The target is a HAD-IIIA family hydrolase from a Bacteroidota bacterium.

Target sequence: MFQFGDKIKAILFDIDGVLTDGSITLDAQGEEVKSFHVRDGQLIRFMQEKGIVFGTISGRKSTAAETRMKALKIDFVRLGQEDKLDAYVQFKKEFKLKDENIVYLGDDVIDIPIFKEVGLAIAPADASPFVLPHVKHQTRKPGGRGVLREVIDALILERGWNIWGEDRPGIGFKR

Starting nanobody (VHH): DVQLQASGGGSVQAGGSLRLSCVASQNIDDFYSMGWYRQVPGSQRERVALIGSRATAYAGSVEGRFTISRDNAKNSIYLQMNNLKPEDSAVYYCRADSDDIYWGQGTQVTVSS

In silico complex, binder last:
Amino acid sequence: MFQFGDKIKAILFDIDGVLTDGSITLDAQGEEVKSFHVRDGQLIRFMQEKGIVFGTISGRKSTAAETRMKALKIDFVRLGQEDKLDAYVQFKKEFKLKDENIVYLGDDVIDIPIFKEVGLAIAPADASPFVLPHVKHQTRKPGGRGVLREVIDALILERGWNIWGEDRPGIGFKR
Amino acid sequence: DVQLQASGGGSVQAGGSLRLSCVASQNIDDFYSMGWYRQVPGSQRERVALIGSRATAYAGSVEGRFTISRDNAKNSIYLQMNNLKPEDSAVYYCRADSDDIYWGQGTQVTVSS
Repeated sequence: MFQFGDKIKAILFDIDGVLTDGSITLDAQGEEVKSFHVRDGQLIRFMQEKGIVFGTISGRKSTAAETRMKALKIDFVRLGQEDKLDAYVQFKKEFKLKDENIVYLGDDVIDIPIFKEVGLAIAPADASPFVLPHVKHQTRKPGGRGVLREVIDALILERGWNIWGEDRPGIGFKR
Repeated sequence: DVQLQASGGGSVQAGGSLRLSCVASQNIDDFYSMGWYRQVPGSQRERVALIGSRATAYAGSVEGRFTISRDNAKNSIYLQMNNLKPEDSAVYYCRADSDDIYWGQGTQVTVSS
């Protein structure tokens, strides 16, 4: 039970260890291959139409991550960020957000500066033990197994939003 | 409309300490962040330290020696600079990020051997 409250209007997340299981897989050309859970992407557009802003800040850069974020139409994308606090400040400025408006999903020590700032800090079930003192909740899902979707579903339920609405017949799940 | 007043610069021998202060004309909780930058002649301003509401970040060259802090009641941030080195000599500027970026007037720090 995350208890988002009425001030949350943005979800910001890391990629590796949150949307993925943290594995680094390389193809024959040395390019990173990433595996994303289809459920993490399926309700992002619905949430954006409700006014939720989505962003990602990742310490790693890869074509796979860029491609996935573009396909999901994430509002804010910063990859290759060793200083996540600076990117977090830019996110707030671009979308005129306060710390209290933001949920952050992260799994490792690089995420701690953002955990200390946000209104609600959440880690996946398998996050680093050094992260746990800095988060309020953990998801039931481990990284790569639908962590973002677990948070999205919980927010929808708390807000009482109807995903089966009359003007959205057959809500399609995008992979 | 936002004024930032930096002070506390001066001359000191290597190994010494200085404390910079920056007072804002408004509540500093209203900014997205604040920070300290420094500039030597002929170079770009470089970030020394950044402070959010609770978290801090430092340039690698100053980590462990410099500490940024804030006092919301006084609308101020500070930079405690310990174990100063000649390469820390620069004009130091405070900065606040809101919808616009605001800079204070510089305060000179000079560290002699």

The site is mostly helical, with hydrophobic L85, V89 and P113 among charged residues including D83, D86, K92, K93, K96, K116 and E117. Numbering runs sequentially along each chain, without an antibody scheme.

Every structure and binding outcome here is computed, and nothing is measured. Each variant is built on and compared with the best design so far, called the template.

## Variant 1: R54K

Binder R54, in CDR2, hydrogen-bonds to the backbone of target K116 and E117, and its own backbone bonds to E117. Prediction for R54K versus the template: worse. No reliable pose emerges, perhaps because lysine cannot reproduce arginine's spread of hydrogen bonds in this design.

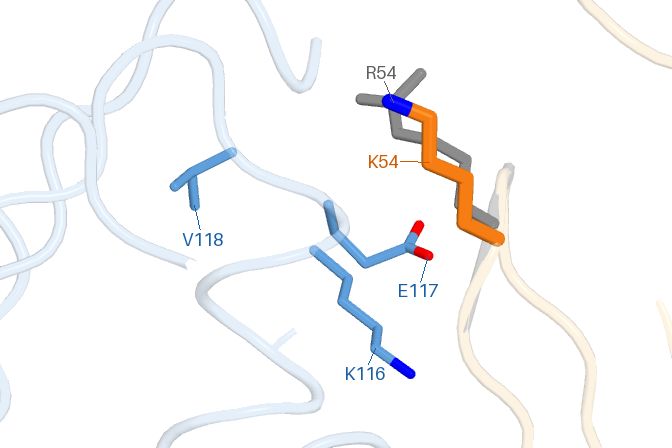
R54K beside target K116, E117 and V118, with the old side chain gray, the new one orange and target residues blue. These views use one predicted model apiece and draw its polar contacts as dashes; the text counts only contacts that most of the models share.

## Variant 2: L50S

Binder L50, in CDR2, rests against target L85 and D86. The L50S variant is predicted to be less able to bind. Its placement is uncertain, but small, polar serine probably gives up hydrophobic cover for target L85.

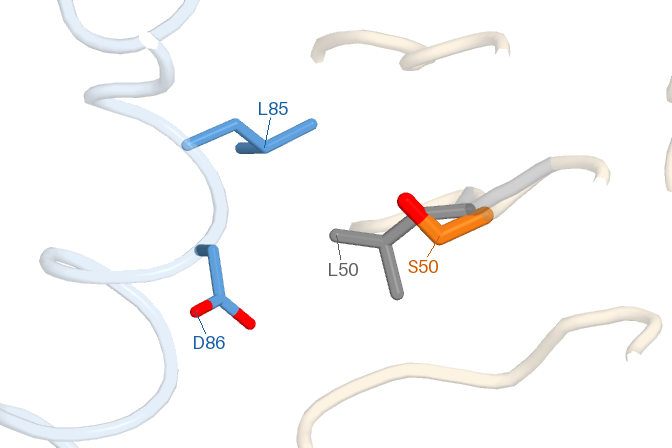
L50S overlaid on the template's pose, near target L85 and D86.

## Variant 3: G52A

Binder G52, in CDR2, only grazes target E117. If tested, G52A is expected to come out ahead, and it becomes the template. The added methyl sits against E117 and may fill a small gap. That apparently outweighs losing hydrogen bonds from binder Y32's backbone to target K92 and from binder S53 to E117.

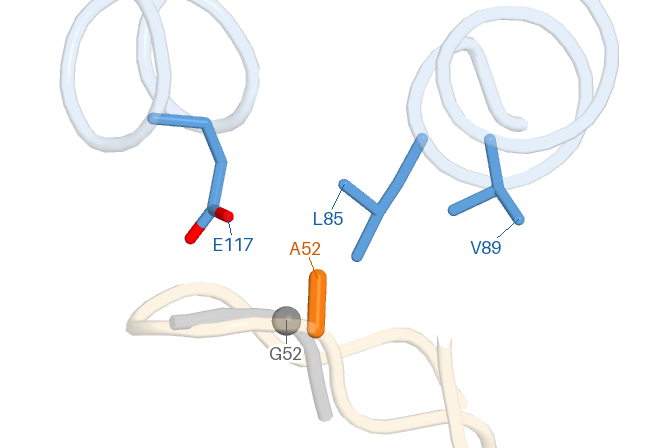
G52A with target L85, V89 and E117.

## Variant 4: Y32E, I101W

Binder Y32, in CDR1, lies against target K92 and K93, while I101 in CDR3 brushes K93. The pair is computed to be strongly unfavorable for binding. No dependable pose results. Losing the aromatic ring or adding bulky tryptophan could each be responsible.

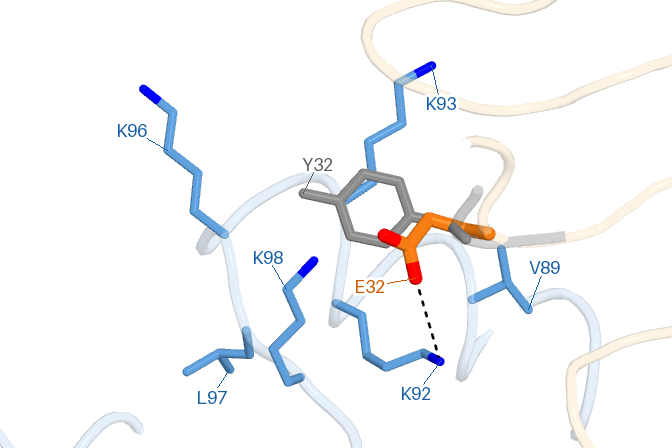
Y32E among target V89, K92, K93 and K96.

## Variant 5: T56A

Binder T56, in CDR2, makes marginal contact with target L85. With T56A, the template is predicted to be outperformed, so the swap is kept. Alanine's contact remains marginal, but binder R54 recovers a hydrogen bond to target E117's backbone. A smaller side chain may let the loop settle.

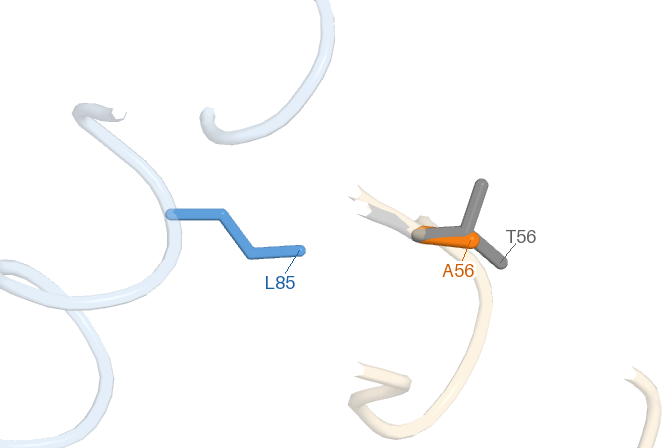
T56A beside target L85.

## Variant 6: D30S, R54K

Binder D30, in CDR1, has no lasting target contact, and binder R54 hydrogen-bonds to target E117. Placed in the template, D30S and R54K shift predicted binding favorably, and both carry forward. S30 still has no steady partner, and K54 keeps only the bond from its own backbone. These contacts do not explain the gain. Since R54K alone fares worse in variant 1, D30S or the intervening alanine swaps may matter.

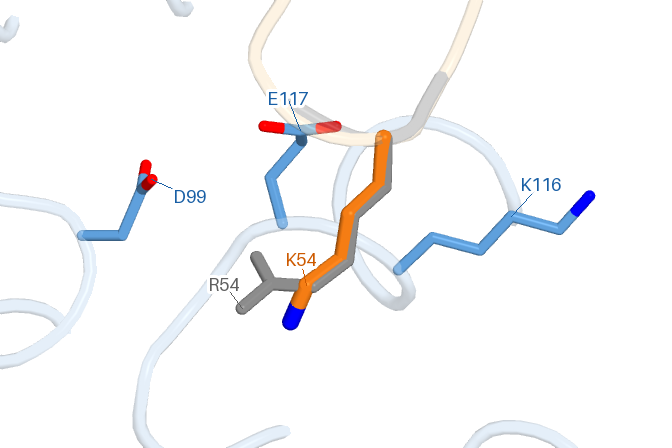
R54K with target D99, K116 and E117.

## Variant 7: Y32H

Binder Y32 leans on target K92 and K93. Prediction for Y32H versus the template: much worse. Histidine retains only K93. The salt bridge from binder D99 to target K96 also disappears, as does framework R47's packing against target D86. Tyrosine's larger ring may help seat the whole nanobody.

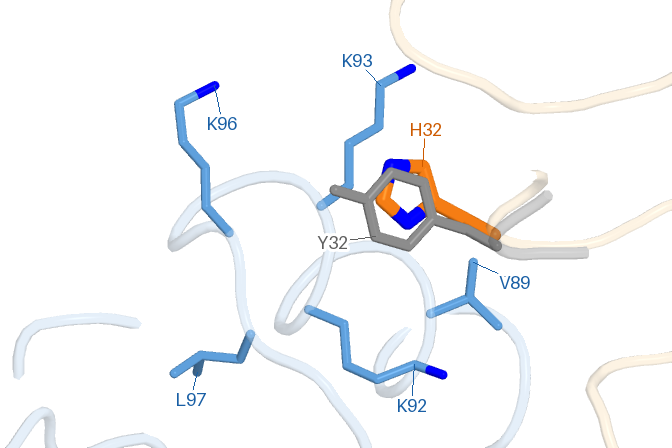
Y32H near target K92, K93 and K96.

## Variant 8: L50P, S53N, D99G

Binder L50 contacts target L85 and D86, binder S53 again hydrogen-bonds to target E117, and CDR3's D99 pairs with target K96. This variant is expected to be far less able to bind. It cannot be placed reliably. Proline may distort the strand and glycine cannot form the salt bridge, but the effects are inseparable.

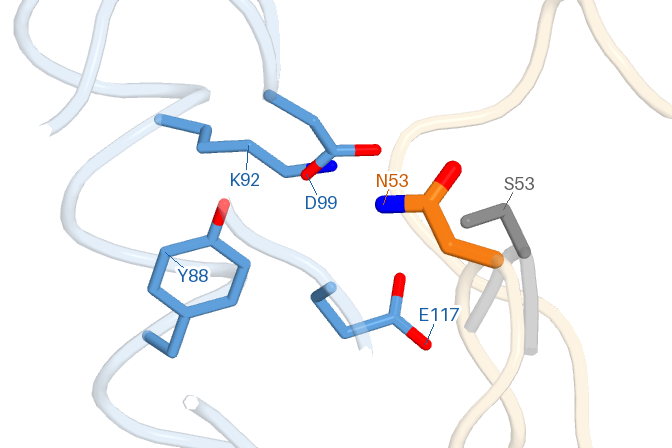
S53N overlaid on the template's pose, near target Y88, K92, D99 and E117.

## Variant 9: L50T, S53N, A56Q

In CDR2, L50 covers target L85 and D86, S53 bonds to target E117, and A56 skims L85. If tested, these swaps are predicted to finish far behind the template. The pose is unresolved. Putting more polar side chains around target L85 is one plausible cost.

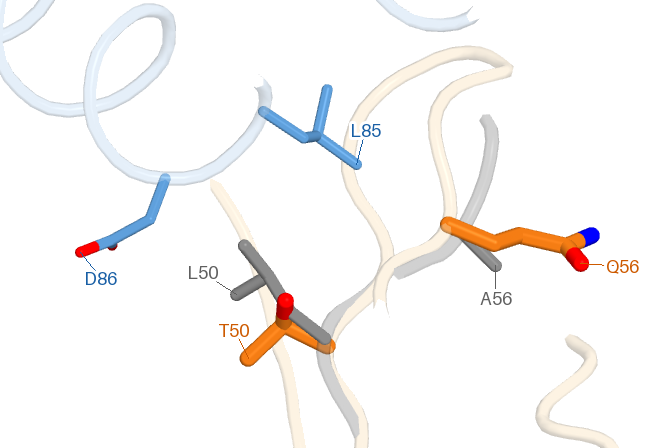
L50T and A56Q overlaid on the template's pose, beside target L85 and D86.

## Variant 10: S53G, K54P, A55D

All three binder positions bond to target E117 through their backbones, and A55 also nestles among target L85, P113, K116 and E117. The combination is modelled as highly unfavorable for binding. No clear pose is found. Proline lacks a backbone NH, aspartate could repel E117, and glycine may loosen the loop.

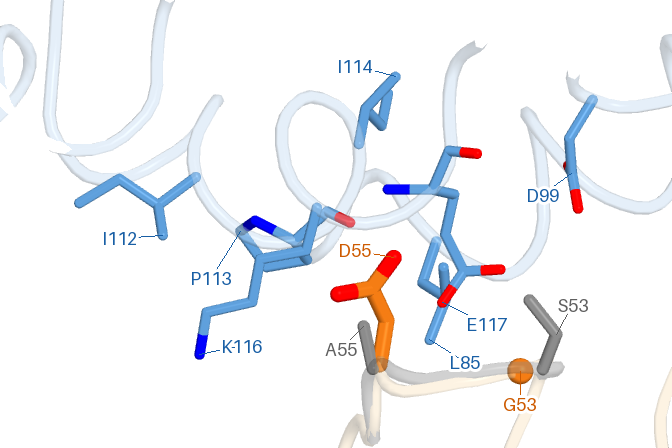
A55D and S53G overlaid on the template's pose, with target L85, P113, K116 and E117.

## Variant 11: K54H

Binder K54 holds target E117 through a backbone hydrogen bond. If K54H goes ahead, the template is expected to remain much the better binder. Histidine preserves that bond, so the contacts leave the drop unexplained.

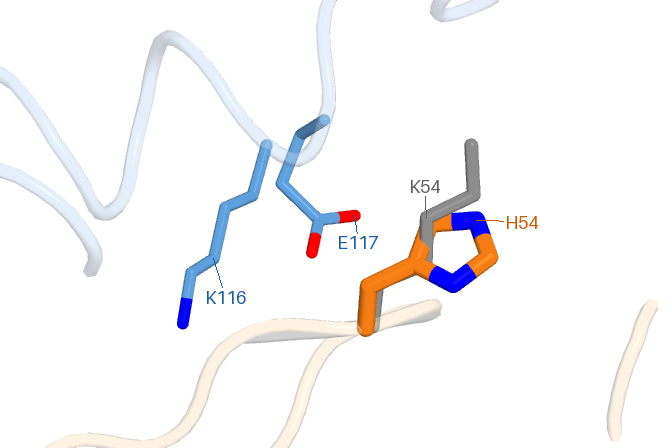
K54H beside target K116 and E117.

## Variant 12: Y32F, D99S

Binder Y32 lies along target K92 and K93, and binder D99 forms a salt bridge with target K96. Placed in the template, these swaps sharply weaken predicted binding. No trustworthy pose remains. The ring survives, which points to the missing hydroxyl, the missing charge or both.

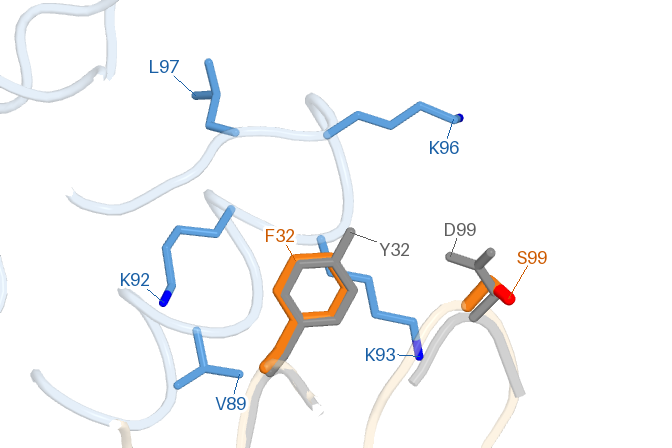
Y32F and D99S with target K92, K93 and K96.

## Variant 13: A56V

Binder A56 lightly touches target L85. Prediction for A56V versus the template: worse. Valine touches just as lightly, while binder A52 loses its packing against target E117. Valine and the original threonine are both β-branched, a shape that may suit this loop less well than alanine.

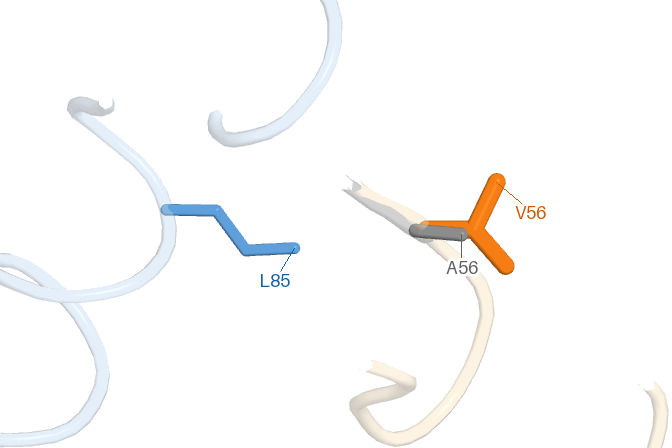
A56V beside target L85.

## Variant 14: Y32G, L50F, D99N

Binder Y32 contacts target K92 and K93, binder L50 meets target L85 and D86, and binder D99 pairs with target K96. The variant is predicted to bind far less well. Its pose is uncertain. Ring loss, crowding by phenylalanine and charge loss could all contribute.

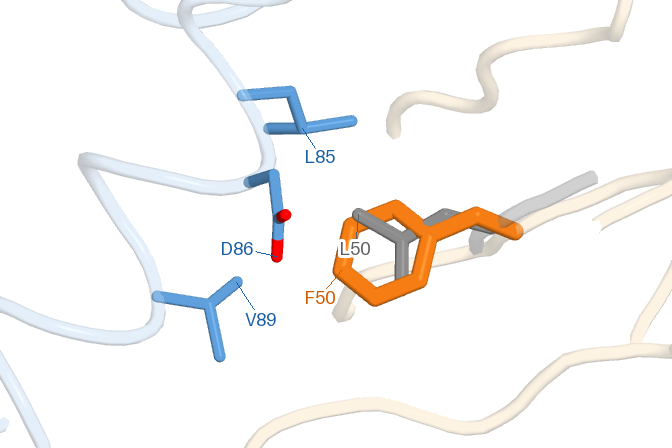
L50F with target L85, D86 and V89.

## Variant 15: S33G, S53R, K54R

Binder S33, in CDR1, sits against target V89, while binder S53 and K54 hydrogen-bond to target E117. If tested, this variant is expected to come out ahead, and it becomes the template.

Both arginines keep the backbone bonds to E117. Binder R53 adds a salt bridge to target D99, and binder R54 lies against target K116 and bonds to its backbone. Binder G33 scarcely reaches target V89, which CDR3's D97 now contacts. Binder Y32 regains its backbone bond to target K92, while binder S98 loses one to target K93. Arginine's reach plausibly helps, though no swap is isolated.

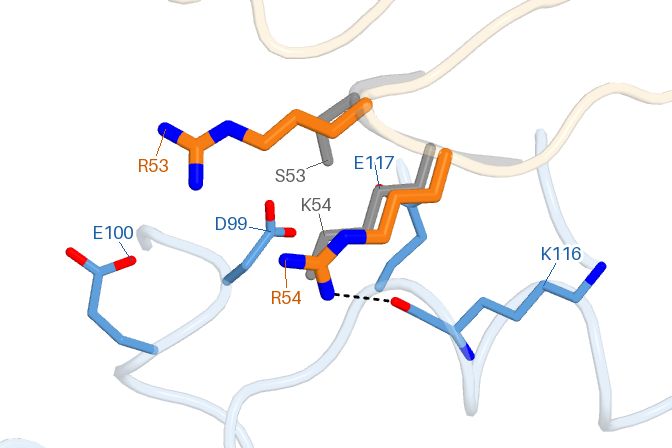
S53R and K54R with target D99, E100, K116 and E117.

## Variant 16: Y32L, R54S

Binder Y32 rests on target K92 and K93, and binder R54 engages target K116 and E117. The pair is computed to be very unfavorable for binding. Leucine still meets both lysines but loses the backbone bond to K92, and serine trades K116 for another bond to E117. Binder D97 also ends up near like-charged target D86. Any of these changes could contribute.

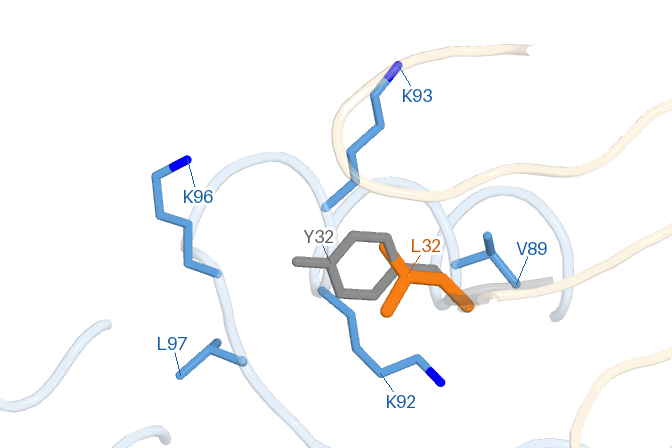
Y32L among target V89, K92, K93 and K96.

## Variant 17: D97N

Binder D97 contacts target V89 and hydrogen-bonds to target Q90. If D97N goes ahead, the template is predicted to stay far superior. Asparagine bonds to target K93 instead, as does binder S98's backbone. Binder Y32 loses its bond to target K92, and binder R54 its packing against target K116. Removing the charge may therefore shift the wider interface.

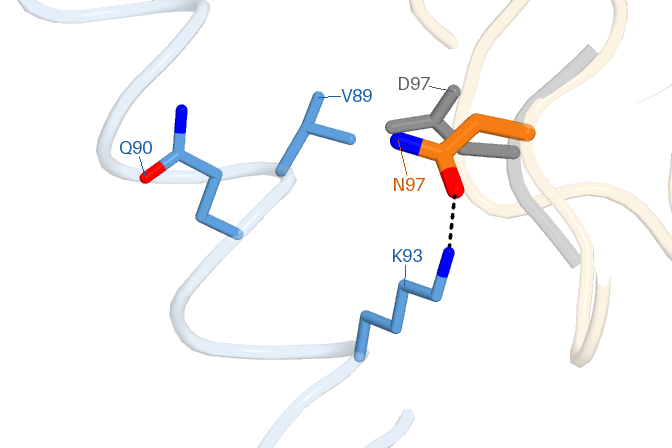
D97N with target V89, Q90 and K93.

## The resulting design

Variant 15 is the best overall, carrying D30S, S33G, G52A, S53R and T56A, with position 54 back to arginine. It is predicted to bind far better than the start, with a confidently modelled interface.

Final sequence: DVQLQASGGGSVQAGGSLRLSCVASQNIDSFYGMGWYRQVPGSQRERVALIARRAAAYAGSVEGRFTISRDNAKNSIYLQMNNLKPEDSAVYYCRADSDDIYWGQGTQVTVSS

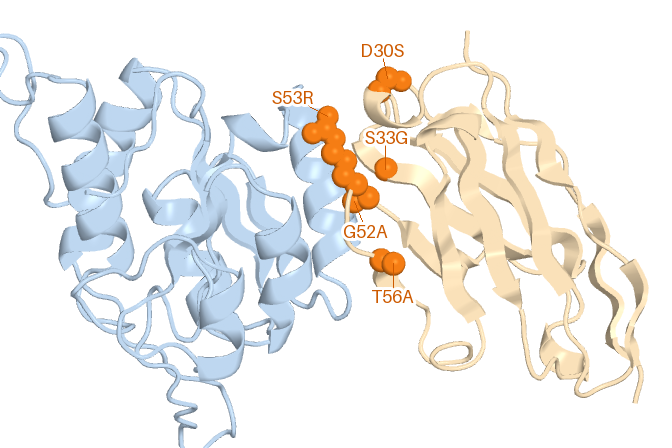
The final complex, with the target pale blue, the binder pale orange and side chains that differ from the start as orange spheres.

## What this target wants

The predictions favor a CDR2 whose backbone at 53–55 grips target E117. Binder L50 and small alanines at 52, 55 and 57 cover target L85, and alanine is also preferred at 56. The best combination has arginines at 53 and 54, reaching target D99 and K116.

Around this core, the models favor binder Y32 against target K92 and K93, and binder D97 at target V89 and Q90. Salt bridges join framework R47 to target D83 and D86, and binder D99 to target K96.

Single swaps in the binder argue against serine at 50, histidine at 32 or 54, β-branching at 56 and asparagine at 97, while lysine at 54 gives mixed results. Prolines in CDR2, an acid at 55 and loss of binder D99's charge also look risky, though that evidence comes only from combined swaps.